# Shaping a minibinder against a TRIM71-like protein

The starting design is a 93-residue minibinder that lies across the strands of its target, an E3 ubiquitin-protein ligase TRIM71-like sequence from Ptychodera flava. All structures and outcomes here are unverified predictions from a structural model, not measurements.

Target: MAVDSTGHNIVVSDHGNRNVRKFDVNGHEKWSTKLPGHFLTGICCDEEDNILVMSYRTGQVLMIRNDGTFAGNLVEGLHHPEGMALTNGKLVVVDGGNNRVKVYQYSRRVDTKDHLKPSSDLYLLRFCRQTL

Starting design: SPETRVLNVVAINGKLFLIVRVGDKIYFAQVLNYDAIDLTPSNPSVDLELGNKPEVVEIDGRPYLRVILRDVDTGKEYPLYIFLSDRDLERLQ

The binder's strand 1 rests on the target's Met84, Ala85, Val92 and Val94, while its strand 4 pairs backbones with the target's Val101 and Val103. A long binder loop reaches across the target's Thr87, Lys90, Tyr104 and Gln105.

Each trial makes substitutions in the reference, the best design so far, and is compared with it. Substitutions always refer to the binder.

## The long loop and the contact strands

Q: Could Y34E+D35Y+V72E boost predicted affinity for the target?

A: No, it is predicted to reduce binding greatly, leaving no reliable pose. In the reference, binder Tyr34 lies against target Thr87, Lys90 and Val92, Asp35 hydrogen-bonds to target Asn88, and Val72 grazes target Arg100. Trading an aromatic ring for a charge may be costly, but any of the substitutions could be responsible.

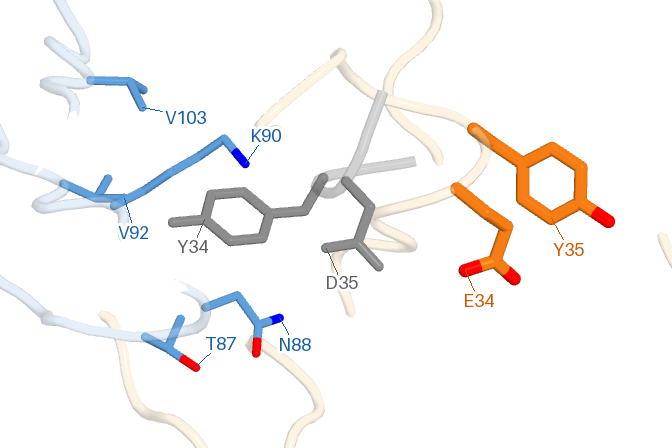
Y34E+D35Y on the reference pose near target Thr87, Asn88, Lys90 and Val92, with old side chains gray, new ones orange and target residues blue. These views use one predicted model apiece and draw its polar contacts as dashes; the text goes by what most predictions agree on, which may be fewer bonds.

Q: Is V9D harmful or helpful?

A: Very harmful, the model suggests, and it finds no convincing placement. Binder Val9 nestles among target Met84, Ala85, Val92 and Val94. Aspartate would presumably have to shed water there without an opposite charge to compensate.

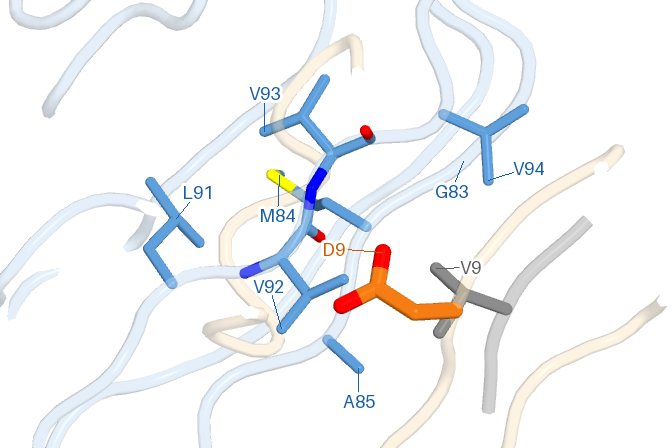
V9D on the reference pose, near target Met84, Ala85, Val92 and Val94.

Q: How would you describe the impact of D47R on predicted binding?

A: Strongly negative, most likely, with no dependable pose. Binder Asp47 sits against target Arg100 and Lys102, forming a salt bridge with the former. Arginine probably turns attraction into repulsion.

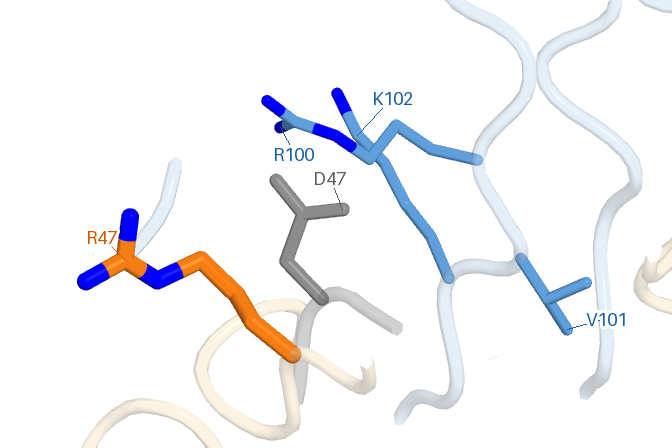
D47R on the reference pose, near target Arg100 and Lys102.

## Strand 1 and the strand 4 edge

Q: Is binding diminished in the N8S+D38E+L50M variant?

A: No; it is predicted to be enhanced, and this becomes the reference. Binder Ser8, like Asn8, only brushes target Glu82, Gly83 and Val94, and position 38 makes no lasting contact either way. Unlike Leu50, Met50 rests on target Asn99 and shares a backbone hydrogen bond with it. Longer strand pairing could explain the gain, though L50M is not tested alone.

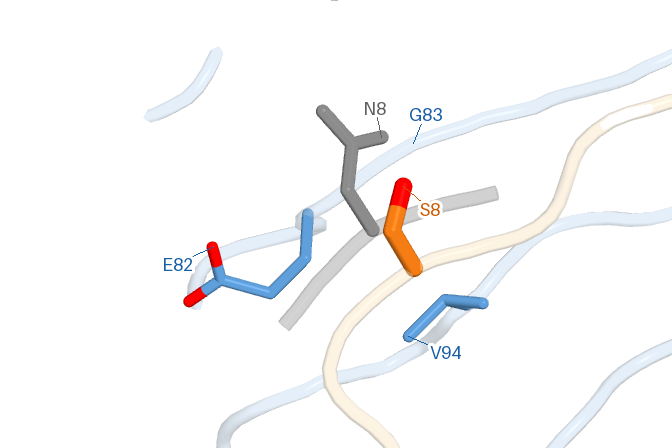
N8S beside target Glu82, Gly83 and Val94.

Q: Could S8H+L39H+M50N strengthen predicted binding?

A: No, it is expected to weaken it sharply, and the pose becomes uncertain. Binder Ser8 has little contact to lose, but Leu39 leans on target Lys90, Tyr104 and Gln105, and Met50 on target Asn99. More polar replacements may fit these spots poorly, though their effects cannot be separated.

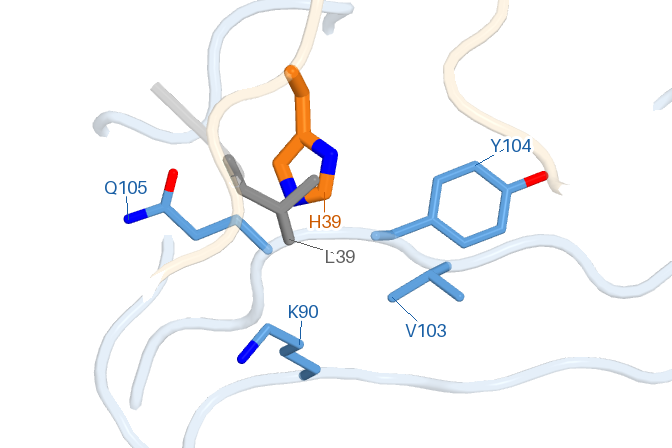
L39H on the reference pose, near target Lys90, Tyr104 and Gln105.

Q: Is V9I+L48E harmful or helpful?

A: Very harmful, apparently; no trustworthy complex is predicted. Isoleucine adds a carbon where binder Val9 meets the hydrophobic patch, and glutamate puts a charge where Leu48 covers target Val101. Crowding, charge burial or both could be at work.

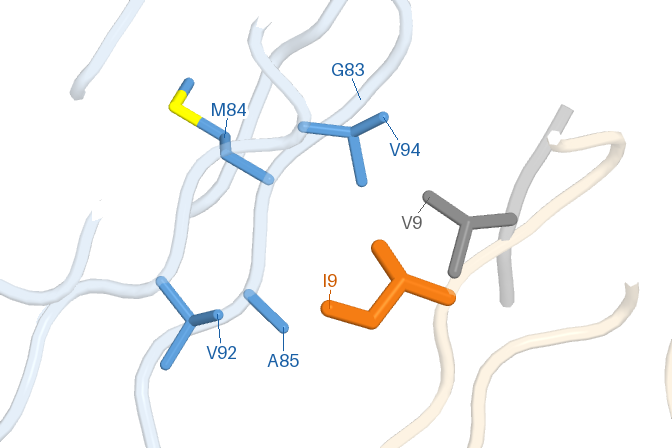
V9I near target Met84, Ala85, Val92 and Val94.

Q: What is the impact of S45D on modelled binding?

A: Negative, most likely. Binder Asp45 touches target Tyr104 as serine does, but the pose shifts and binder Val46 loses its packing against target Val103. A carboxylate may sit less comfortably beside the aromatic ring.

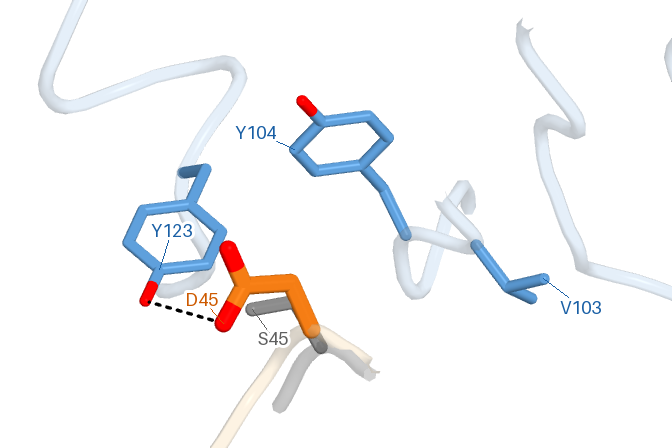
S45D near target Val103 and Tyr104.

Q: Is binding diminished in the V6E+S8N variant?

A: Yes, greatly diminished in the prediction, with no settled pose. Binder Val6 contacts target Val94, Asn99 and Val101. S8N merely restores the starting residue at a glancing contact, so suspicion falls on placing glutamate against the target's valines.

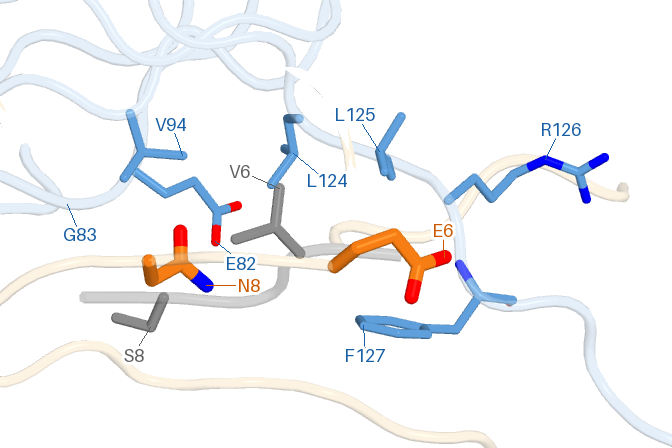
V6E+S8N near target Glu82, Gly83 and Val94.

Q: Could L48N boost predicted affinity?

A: No, computed binding drops severely, and the model cannot place the binder with confidence. Binder Leu48 meets target Val101 through both backbone and side chain. Asparagine could offer the same backbone hydrogen bond, so the hydrophobic side chain seems to matter.

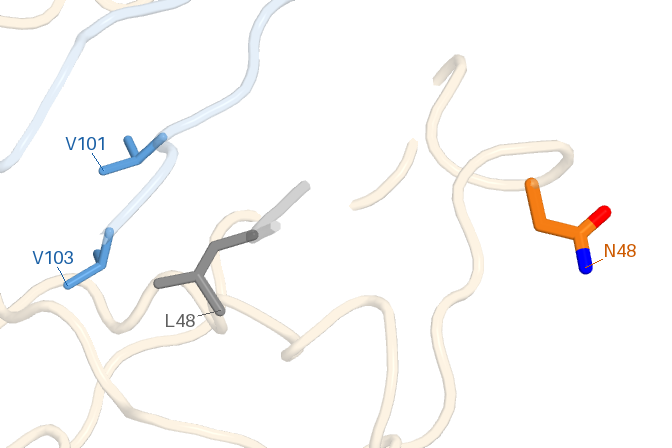
L48N on the reference pose, near target Val101 and Val103.

## The loop over the target's Lys90 and Val103

Q: Is Y34F harmful or helpful?

A: Helpful, the model suggests, and it is carried forward. Without its hydroxyl, binder residue 34 loses a hydrogen bond to the backbone of target Thr87. The ring still covers target Thr87, Lys90 and Val92, and now reaches target Val103, although binder Val46 loses its packing there. Nonpolar contact seems worth more here than the hydrogen bond.

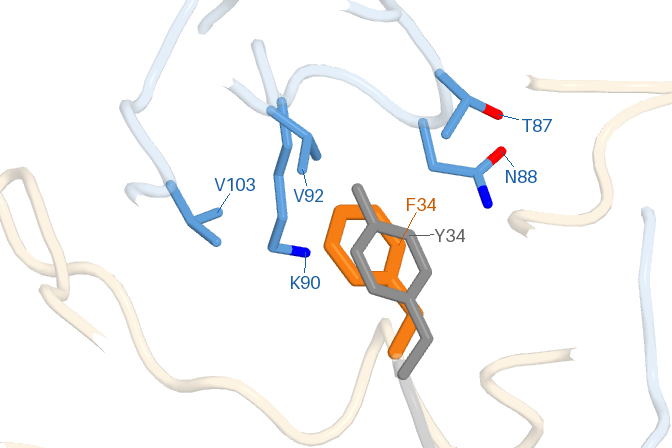
Y34F among target Thr87, Lys90, Val92 and Val103.

Q: How would you describe the impact of V10Q+L39P on predicted binding?

A: Positive, most likely, making this the reference. Binder Gln10 skims target Ala85, as valine does. Pro39 keeps leucine's contacts with target Tyr104 and Gln105 but trades Lys90 for Val103.

The pose shifts, and the backbones of binder Phe34 and Ile37 gain hydrogen bonds to target Lys90. Binder Pro44 loses its backbone bond to target Gln105, and Asp47 its salt bridge. Proline may stiffen the loop in a useful shape, but its contribution is not isolated.

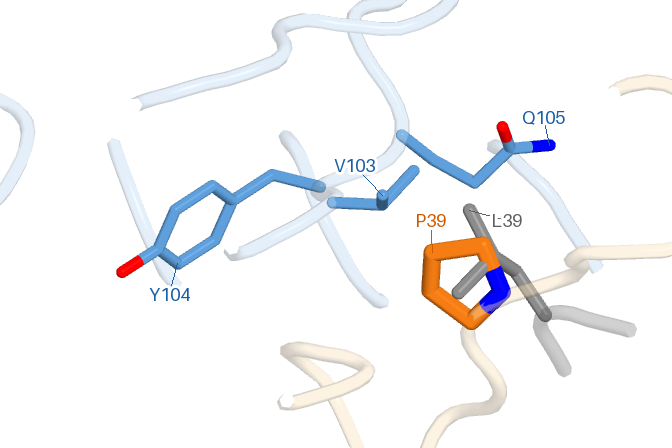
L39P beside target Val103, Tyr104 and Gln105.

Q: Is binding diminished in the R5L+P39F+L48W variant?

A: Yes, predicted binding falls steeply. Binder Leu5 lacks arginine's hydrogen bond to the backbone of target Gly96 and scarcely reaches target Asn99. Phe39 contacts target Lys90 instead of Val103, while Trp48 stays on target Val101. As the pose shifts, binder Ile37 exchanges its Lys90 hydrogen bond and Val103 contact for packing on Lys90. The bulkier rings may be displacing the loop.

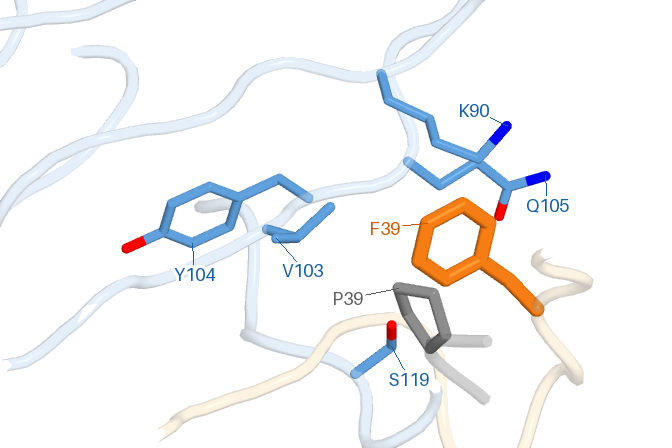
P39F near target Lys90, Val103, Tyr104 and Gln105.

## Around the binder's sheet

Q: Could R5N+S8R+L16V strengthen predicted binding?

A: No, binding is expected to stay level, and the reference stands. Binder Asn5 loses the bond to target Gly96 and most contact with Asn99. Val16 leaves target Val92 and only grazes Thr87. Meanwhile, binder Arg8 settles against target Glu82, Phe34 regains contact with target Val103, and Asp47 recovers its salt bridge. Gains and losses may cancel.

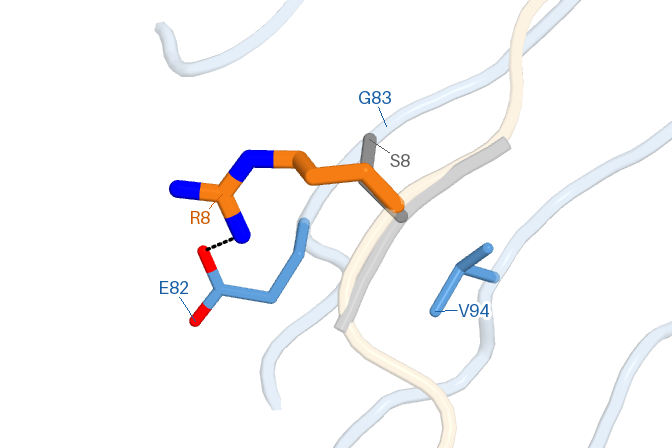
S8R beside target Glu82, Gly83 and Val94.

Q: Is T40V+S45F+L48I harmful or helpful?

A: Neither, by the prediction, so it is not kept. Binder position 40 stays clear of the target, Phe45 adds target Lys102 to its Tyr104 contact, and Ile48 preserves both interactions with target Val101, plausibly because it resembles leucine. The Asp47 salt bridge returns, but binder Met50 loses its backbone bond to target Asn99.

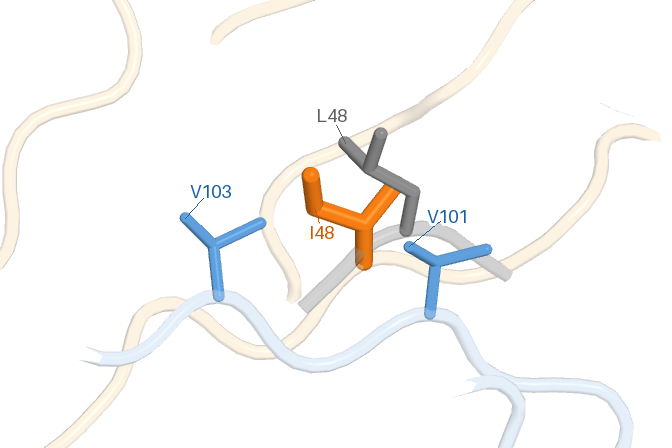
L48I near target Val101 and Val103.

Q: What is the impact of Y27F on modelled binding?

A: Negligible, most likely, and the reference is unchanged. Neither residue at this position in binder strand 3 makes lasting target contact, so removing the hydroxyl presumably matters little.

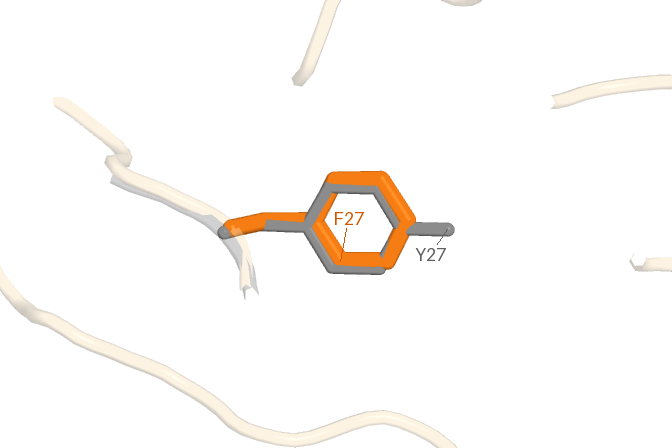
Y27F, with no target residue close enough to be drawn.

Q: Is binding diminished in the V9F+Q10A+P41T variant?

A: Yes, it is expected to drop greatly, with no credible pose. Binder Gln10 hardly meets the target and Pro41 has no stable contact. The likeliest cause is a ring too large for Val9's place on the hydrophobic patch, though changes to the binder's own shape could contribute.

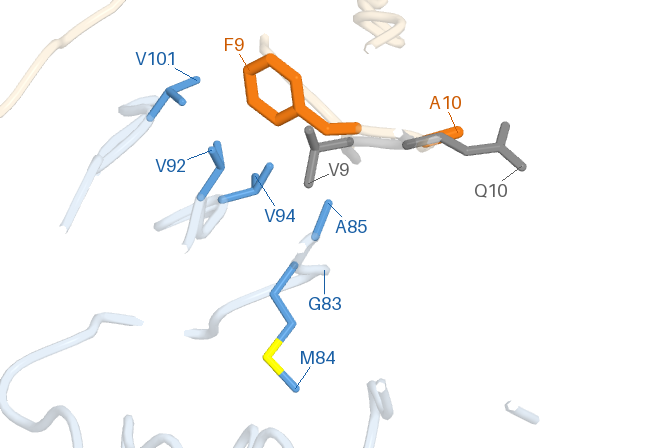
V9F+Q10A on the reference pose, near target Met84, Ala85, Val92 and Val94.

Q: Could L48H boost predicted affinity?

A: No, it is predicted to weaken binding greatly. Binder His48 loses both of leucine's interactions with target Val101. The binder shifts toward target Leu124 and Leu125, giving up Pro39's and Val46's links to target Val103 and Ser45's to Tyr104. A polar ring seems a poor partner for valine.

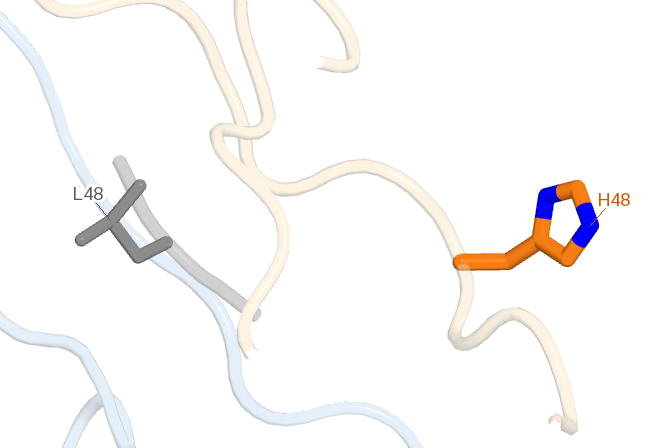
L48H, with no target residue close enough to be drawn.

Q: Is L48R harmful or helpful?

A: Very harmful, by the prediction. Binder Arg48 keeps no steady hold on the target. The pose moves, Phe34 and Ile37 lose their bonds to target Lys90, and Pro39 leaves target Val103. A long, charged side chain probably cannot replace leucine's nonpolar fit against target Val101.

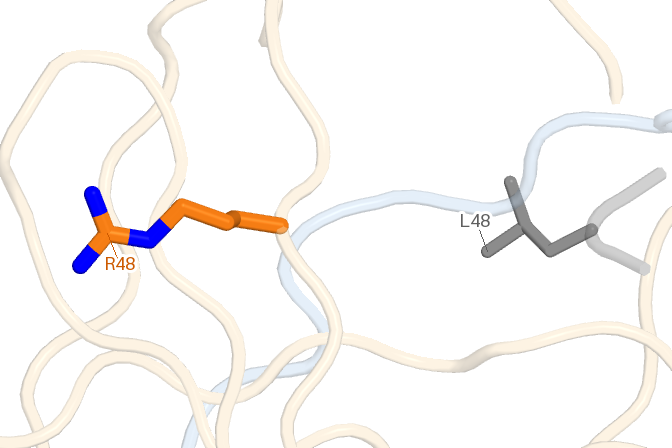
L48R, with no target residue close enough to be drawn.

## What the target wants

The best design carries N8S+V10Q+Y34F+D38E+L39P+L50M. It is predicted to bind far better than the start, with a confidently modelled interface.

Final design: SPETRVLSVQAINGKLFLIVRVGDKIYFAQVLNFDAIEPTPSNPSVDLEMGNKPEVVEIDGRPYLRVILRDVDTGKEYPLYIFLSDRDLERLQ

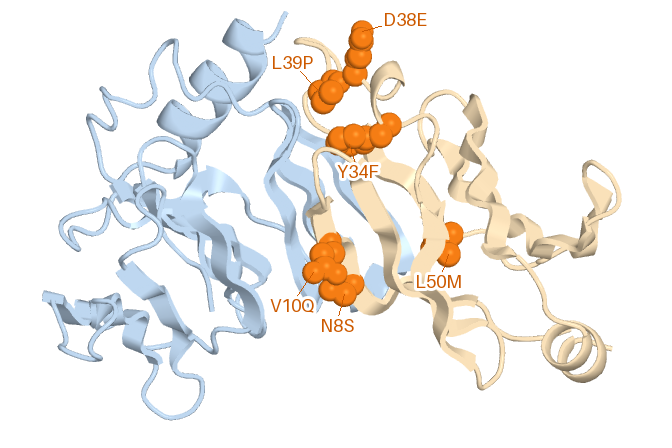
The final complex, with the target pale blue, the binder pale orange and side chains that differ from the start as orange spheres.

The predictions favor compact hydrophobic side chains on the binder's strands: valine at 6 and 9 over the target's Val92 and Val94 patch, and leucine, or perhaps isoleucine, at 48 against target Val101. Backbone pairing from binder positions 46, 48 and 50 runs along target Val103, Val101 and Asn99.

In the binder's loop, they favor phenylalanine over tyrosine at 34. Pro39 and Met50 belong to improved combinations, although neither is tested alone. Acidic Asp47 suits the target's Arg100 and Lys102, even though binder Glu49 supplies the Arg100 salt bridge in the final design.

They argue against aspartate at binder positions 9 and 45, arginine at 47, and polar or charged residues at 48. Glutamate at 6 or 34 and extra bulk at 9 also look risky, on the weaker evidence of combined substitutions.